The target is an Hpt domain from Lachnospiraceae.

Target sequence: MRKFLLKFLDDKSYADLERTLSEGDYKEAFRAAHTLKGVCQNLSLISIYQVSSQLTEELRNEDTAVPGNPNISDYMSKVTAEYHKTIEAIQELE

Starting minibinder sequence: SEEDEEEIDELIRQIKELLRRLDDAEDNGAPEDEIDEIVEEIFALLRELNDVARQSGVDKSVVIQLVLIYLMIVAGEAHEDEINELMEEVNSN

In silico complex, binder last:
């Protein structure tokens, strides 16, 4: 149980995603979102995988990876909610 | 309600104890029927947790999902159908 949970807890991609989006560095935000998506897919965390996948696709192309795109803020809000629910669930099982 | 929250907390404590017993049984090479019995006890508690949490408006779906993912890793060959059935039930809410 603990090894699988530690992989999610030790991953820094959510923090990198939050930071790079706040800096407007959409190329690095894409890389962070893509890494987070991959970690969640590997761990079978379907809910956060689905929302991180939506954010990843919105950040993939220069045409959409721009300041003020409401889809980026909307998808990131959902990623944040699912991330915290996942962290809280891990903490309850620890 | 406060009573529902306490029941949820108690169910989670019992699930965590069974998970510890499952880890110990795995580490000690326990026979398959002992592993299956622990897994079935966990299923019973997960179903009860889902029912109580859902009726109380409390979201424990991610807790249940994490335990089911772990059971798939540990015992998926023998329990895949029941794991998938409960996973689908949890996700439908």
């Amino acid at each position: 149980m603990r090894k699988f949970l530690l992989k999610f807890l030790d991953d820094k991609s959510y923090a990198d995603l939050e930071r790079t989006l706040s800096e407007g560095d959409y190329k690095e935000a894409f890389r962070a979102a893509h890494t987070l998506k991959g970690v969640c897919q590997n761990l079978s965390l379907i809910s956060i995988y689905q929302v991180s996948s939506q954010l990843t696709e919105e950040l993939r192309n220069e045409d959409t990876a721009v300041p003020g795109n409401p889809n980026i803020s909307d998808y990131m809000s959902k990623v944040t909610a699912e991330y915290h629910k996942t962290i809280e669930a891990i903490q309850e099982l620890e | 309600s406060e009573e529902d929250e306490e029941e949820i907390d108690e169910l989670i404590r019992q699930i965590k104890e069974l998970l510890r017993r499952l880890d110990d049984a795995e580490d000690n090479g326990a026979p398959e029927d002992e592993i299956d019995e622990i897994v079935e006890e966990i299923f019973a508690l997960l179903r009860e947790l889902n029912d109580v949490a859902r009726q109380s408006g409390v979201d424990k779906s991610v807790v249940i999902q994490l335990v089911l993912i772990y059971l798939m890793i540990v015992a998926g060959e023998a329990h895949e159908d029941e794991i998938n059935e409960l996973m689908e039930e949890v996700n439908s809410n």

All structures and outcomes here are a model's predictions, untested by experiment.

## Step 1: I69G

Replacing the binder's I69 with glycine is predicted to be advantageous. The isoleucine rests against target F4 and S44, which glycine only grazes. Elsewhere, binder D23 gains a hydrogen bond to the target's M1 backbone, and binder Q65 bonds to target S47. Removing bulk may let the third helix settle into a better position. I69G joins the baseline.

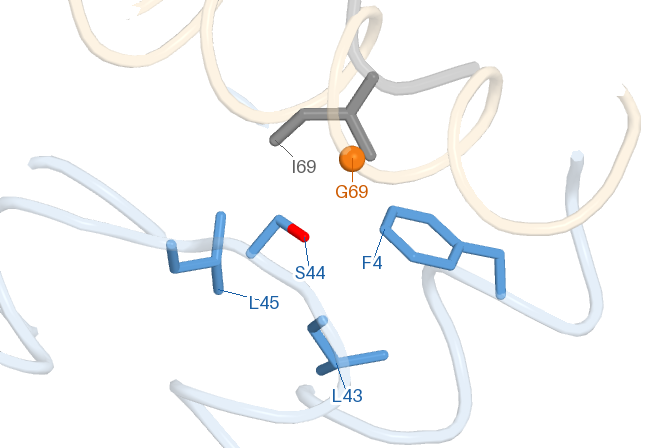
I69G near target F4, L43, S44 and L45, with the old side chain gray, the new one orange and target residues blue. Only one of the repeated predictions is pictured each time, with dashes for its possible hydrogen bonds; the discussion ignores those that don't recur across predictions.

## Step 2: V62A

V62A leaves predicted binding about the same. Valine lies against target K85, T86 and A89, while alanine reaches only K85. Binder N91 picks up a hydrogen bond to target S47, so either that compensates or the lost packing matters little. The baseline keeps valine.

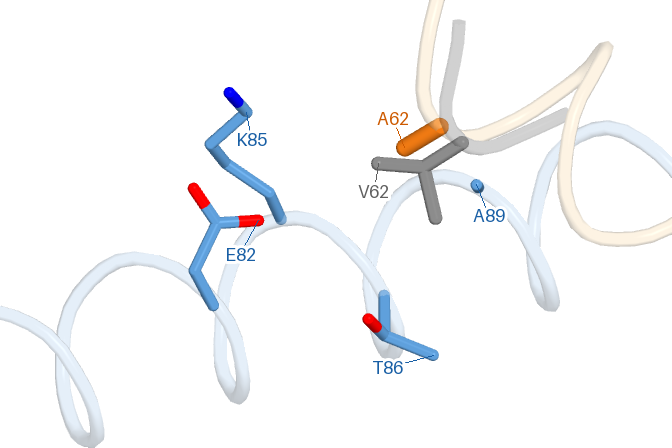
V62A beside target E82, K85, T86 and A89.

## Step 3: G69I and Y70F

Together, G69I and Y70F badly underperform in silico and are dropped. Isoleucine returns to target F4 and S44, and the hydrogen bonds gained in step 1 disappear, consistent with bulk here holding the helix out of place. Phenylalanine, lacking tyrosine's hydroxyl, loses the bond to the target's M1 backbone and also leaves F4. Either replacement could be responsible.

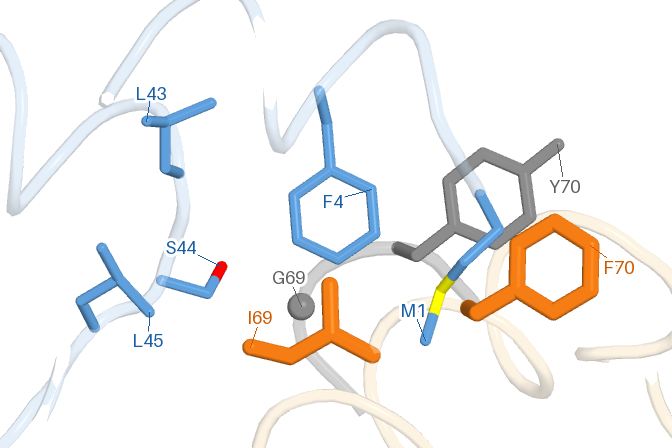
G69I and Y70F with target M1, F4 and L43 to L45.

## Step 4: Q65L and L66A

Predicted binding is much weaker with Q65L and L66A. Glutamine donates or accepts hydrogen bonds at the backbone of target I46 and S47 and at the S47 side chain, which leucine cannot do. Binder L66 sits in a hydrophobic patch of target L45, A89, I90 and L93 that alanine is too small to fill. Both losses plausibly contribute, and neither replacement stays.

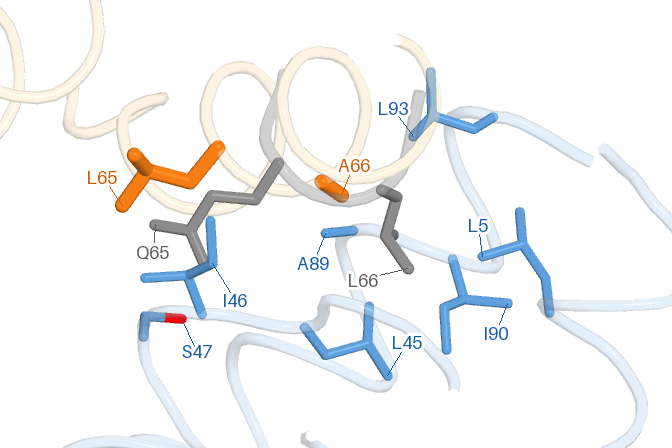
Q65L and L66A among target L45, I46, S47, A89, I90 and L93.

## Step 5: Q65V and Y70V

Combining Q65V with Y70V is predicted to be severely damaging, and the pair is discarded. The model can no longer place the binder reliably, so there are no new contacts to interpret. Valine offers neither glutamine's hydrogen bonding around target S47 nor tyrosine's broad ring against target M1 and F4; losing both may be too much.

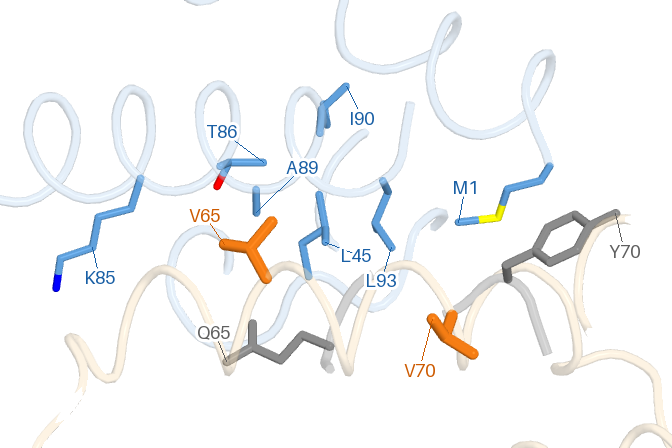
Q65V and Y70V laid onto the baseline's pose, with target M1, L45, A89, I90 and L93.

## Step 6: K60F and Q65N

K60F with Q65N is expected to hurt. Phenylalanine gives up lysine's salt bridge to target E92, and binder K16 loses its bond to that residue's backbone. Asparagine keeps glutamine's amide but is a carbon shorter, apparently too short to bond with target I46 and S47. The two effects cannot be separated here, and the baseline stands.

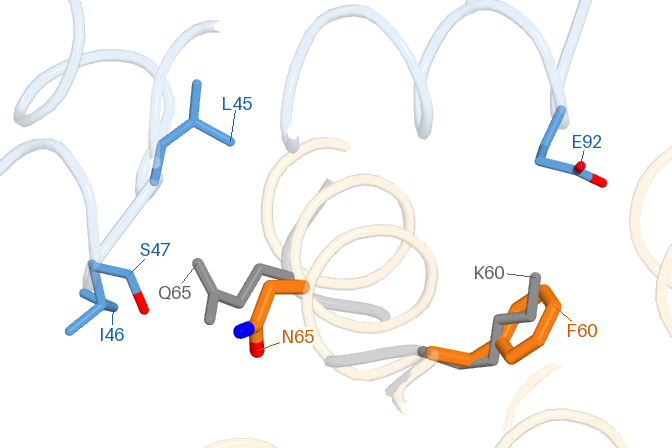
K60F and Q65N with target L45, I46, S47 and E92.

## Step 7: I73E and N91H

The design carrying I73E and N91H outperforms the baseline in silico. Glutamate trades isoleucine's contact with target F4 for a salt bridge to target K7. Where asparagine touches only target I46, the larger histidine also lies against S47 and Q50 and hydrogen-bonds to both. Either could explain the gain, and both are carried forward.

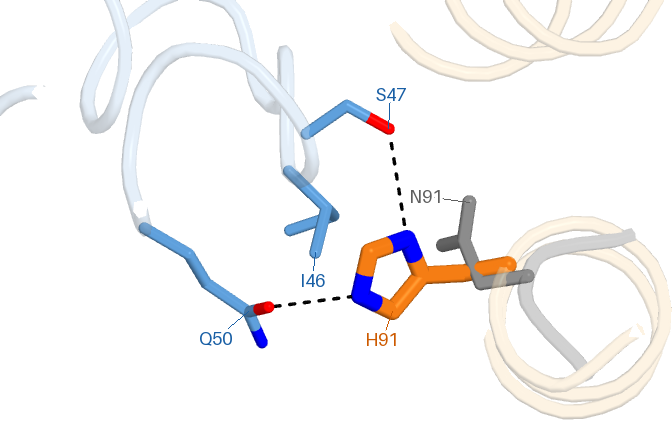
N91H beside target I46, S47 and Q50.

## Step 8: K16V and V62Q

With K16V and V62Q, the design is less likely to bind, by the model. Valine at 16 still touches target L93 but cannot make lysine's hydrogen bonds to the backbone of E92 and E94. Glutamine at 62 bonds to target E82 while leaving T86 and A89. Alanine shed that same packing harmlessly in step 2, which casts suspicion on K16V, although glutamine may bring its own cost. Neither is kept.

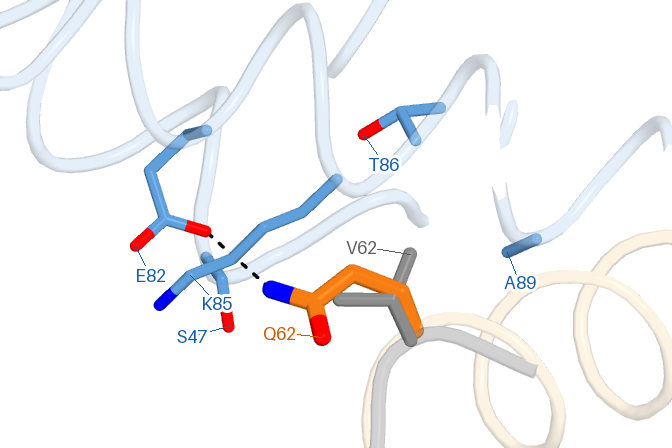
V62Q with target E82, K85, T86 and A89.

## Step 9: K60R

K60R is predicted to be tolerated, with no clear gain. Arginine preserves the salt bridge to target E92 and adds some packing there, but binder D9 now lies near that same negative charge, perhaps offsetting any benefit. Lysine stays.

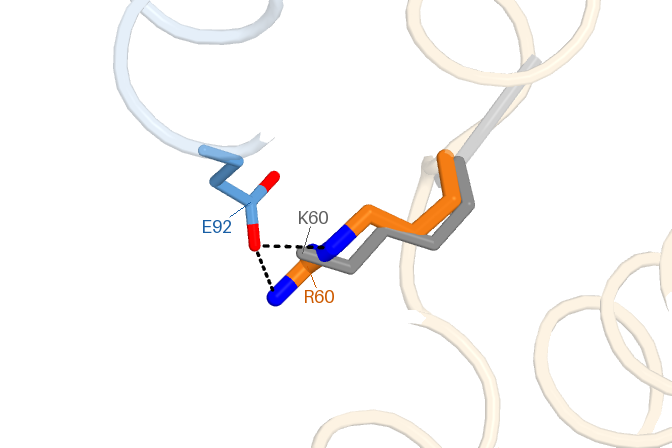
K60R facing target E92.

## Step 10: E7R and Q65E

E7R plus Q65E makes little difference in silico. Binder position 7 has no lasting target contact with either side chain. Glutamate, as long as glutamine, maintains the hydrogen bonds to target I46 and S47 and adds packing against L45 and I46. Meanwhile binder H91 loses its bonds to target S47 and Q50, so the changes may cancel. The baseline is unchanged.

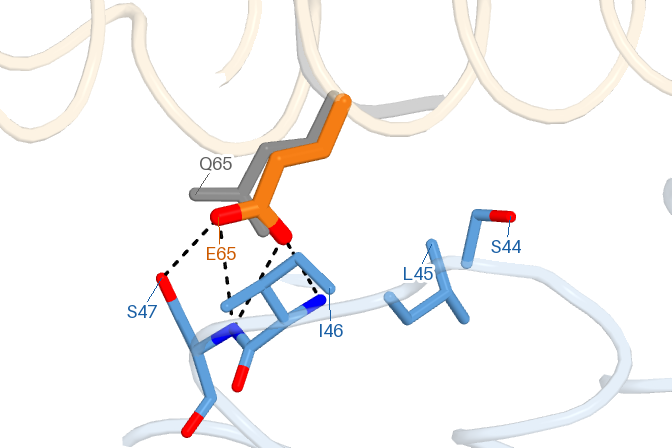
Q65E beside target S44, L45, I46 and S47.

## Step 11: Y70I

Y70I alone makes predicted binding far weaker. Isoleucine still touches target M1 and F4, but the hydrogen bond to the M1 backbone is gone, and a branched side chain stands in for a flat ring. Either the bond or the shape could be what matters. Tyrosine is retained.

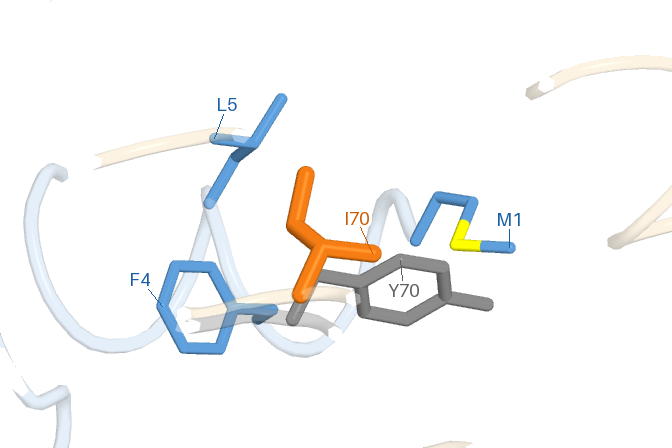
Y70I against target M1, F4 and L5.

## Step 12: L19I and D59E

The model finds L19I with D59E roughly neutral. Isoleucine meets target M1 just as leucine does. Glutamate keeps aspartate's charge yet loses its salt bridge to target K85, suggesting that this loop contact contributes little. Neither is adopted.

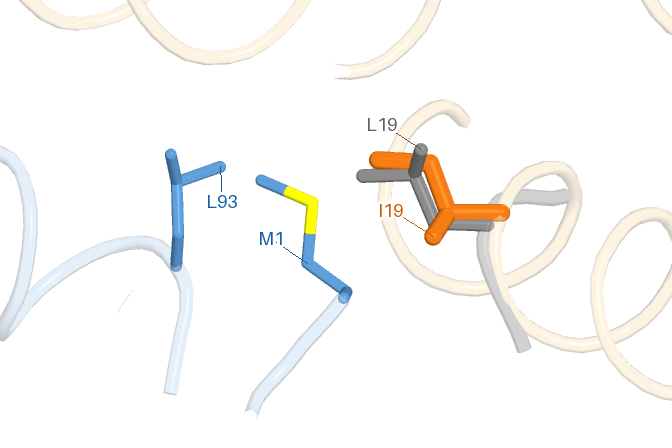
L19I near target M1 and L93.

## Step 13: S61V and Q65E

Pairing S61V with Q65E is expected to help, and both enter the baseline. Serine has no persistent target contact, and valine only brushes target S47. Glutamate lies along target L45, I46 and S47 and bonds to the backbone and side chain of S47, while binder H91 again loses its hydrogen bonds.

Q65E brought no gain alongside E7R, so valine may make the difference, perhaps by steadying the start of the helix. Its faint contact explains little, and it is never tested alone.

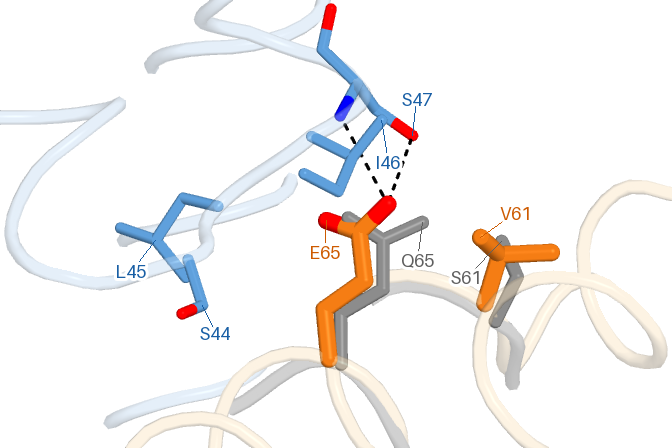
S61V and Q65E with target S44, L45, I46 and S47.

## Step 14: Y70F

On its own, Y70F is predicted to be tolerated without improving on the baseline, so tyrosine stays. Phenylalanine loses the hydrogen bond to target M1 but keeps the packing on M1 and F4. Set beside Y70I, this suggests that the aromatic ring matters more than the hydroxyl. It also points to G69I as the main problem in step 3, though the baseline has since changed.

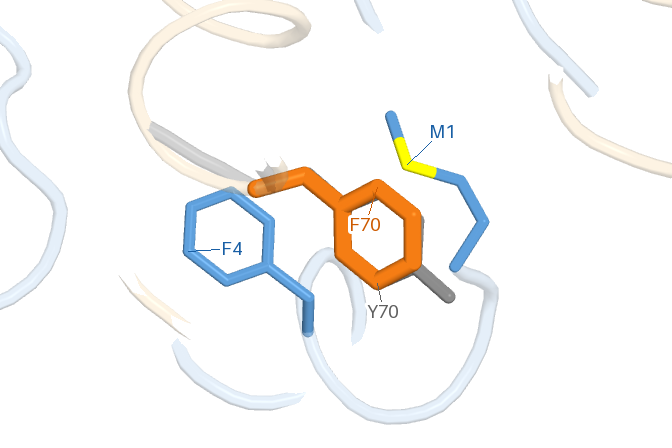
Y70F against target M1 and F4.

## Step 15: L19A and K60Y

Predicted binding holds roughly level with L19A and K60Y, which are not taken up. Alanine still reaches target M1, while tyrosine forfeits the salt bridge to target E92. Binder K16 and Y70 lose their bonds to the backbones of target E92 and M1, respectively, and binder L66 gains contact with target L5. The salt bridge therefore looks dispensable, making Q65N the likelier cause of the drop in step 6.

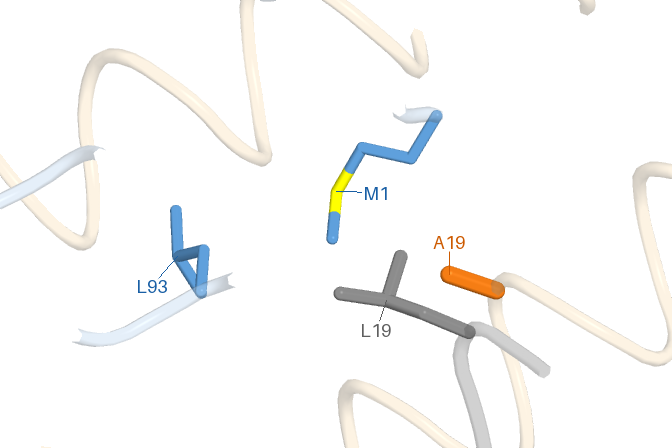
L19A near target M1 and L93.

## Step 16: V62A and D81P

V62A together with D81P is neither expected to help nor to hurt. Alanine again keeps target K85 and gives up T86 and A89. Proline can disrupt a helix, but at binder position 81, which makes no sustained target contact, it shows no clear penalty. The baseline stands.

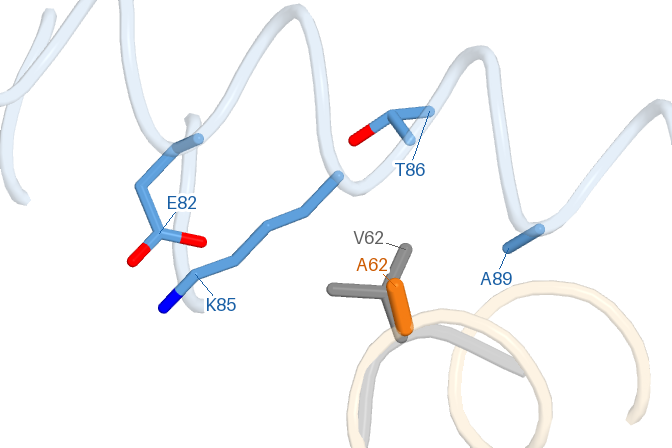
V62A with target E82, K85, T86 and A89.

## The resulting design

The best design comes from step 13 and carries S61V, Q65E, I69G, I73E and N91H. It far outperforms the start in silico, with a confidently modelled interface.

Final sequence: SEEDEEEIDELIRQIKELLRRLDDAEDNGAPEDEIDEIVEEIFALLRELNDVARQSGVDKVVVIELVLGYLMEVAGEAHEDEINELMEEVHSN

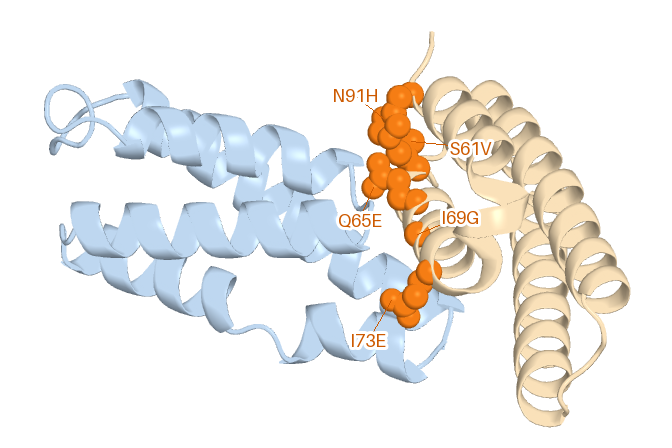
The final complex, with the target pale blue, the binder pale orange and side chains that differ from the start as orange spheres.

## What this target wants

The predictions favor a binder whose third helix carries most of the interface. Position 70 wants an aromatic ring against target M1 and F4, and position 69 does better with glycine than isoleucine. Position 65 appears to need glutamine or glutamate, long and polar enough to hydrogen-bond at target S47. Leucine at 66 fills the patch formed by target L45, A89, I90 and L93, supported by binder V63 and V67.

Around that core, the model favors keeping binder K16 at the target's C-terminal backbone. Binder E73, opposite target K7, and H91, against target I46, help as a pair, as does V61 with E65. Binder positions 19, 59 and 60 look forgiving, and 62 accepts alanine.

The clearest things to avoid are a branched aliphatic residue at 70 and restored bulk at 69. Shorter or nonpolar residues at 65, alanine at 66 and valine at 16 also look unfavorable, though each was tested only alongside another replacement.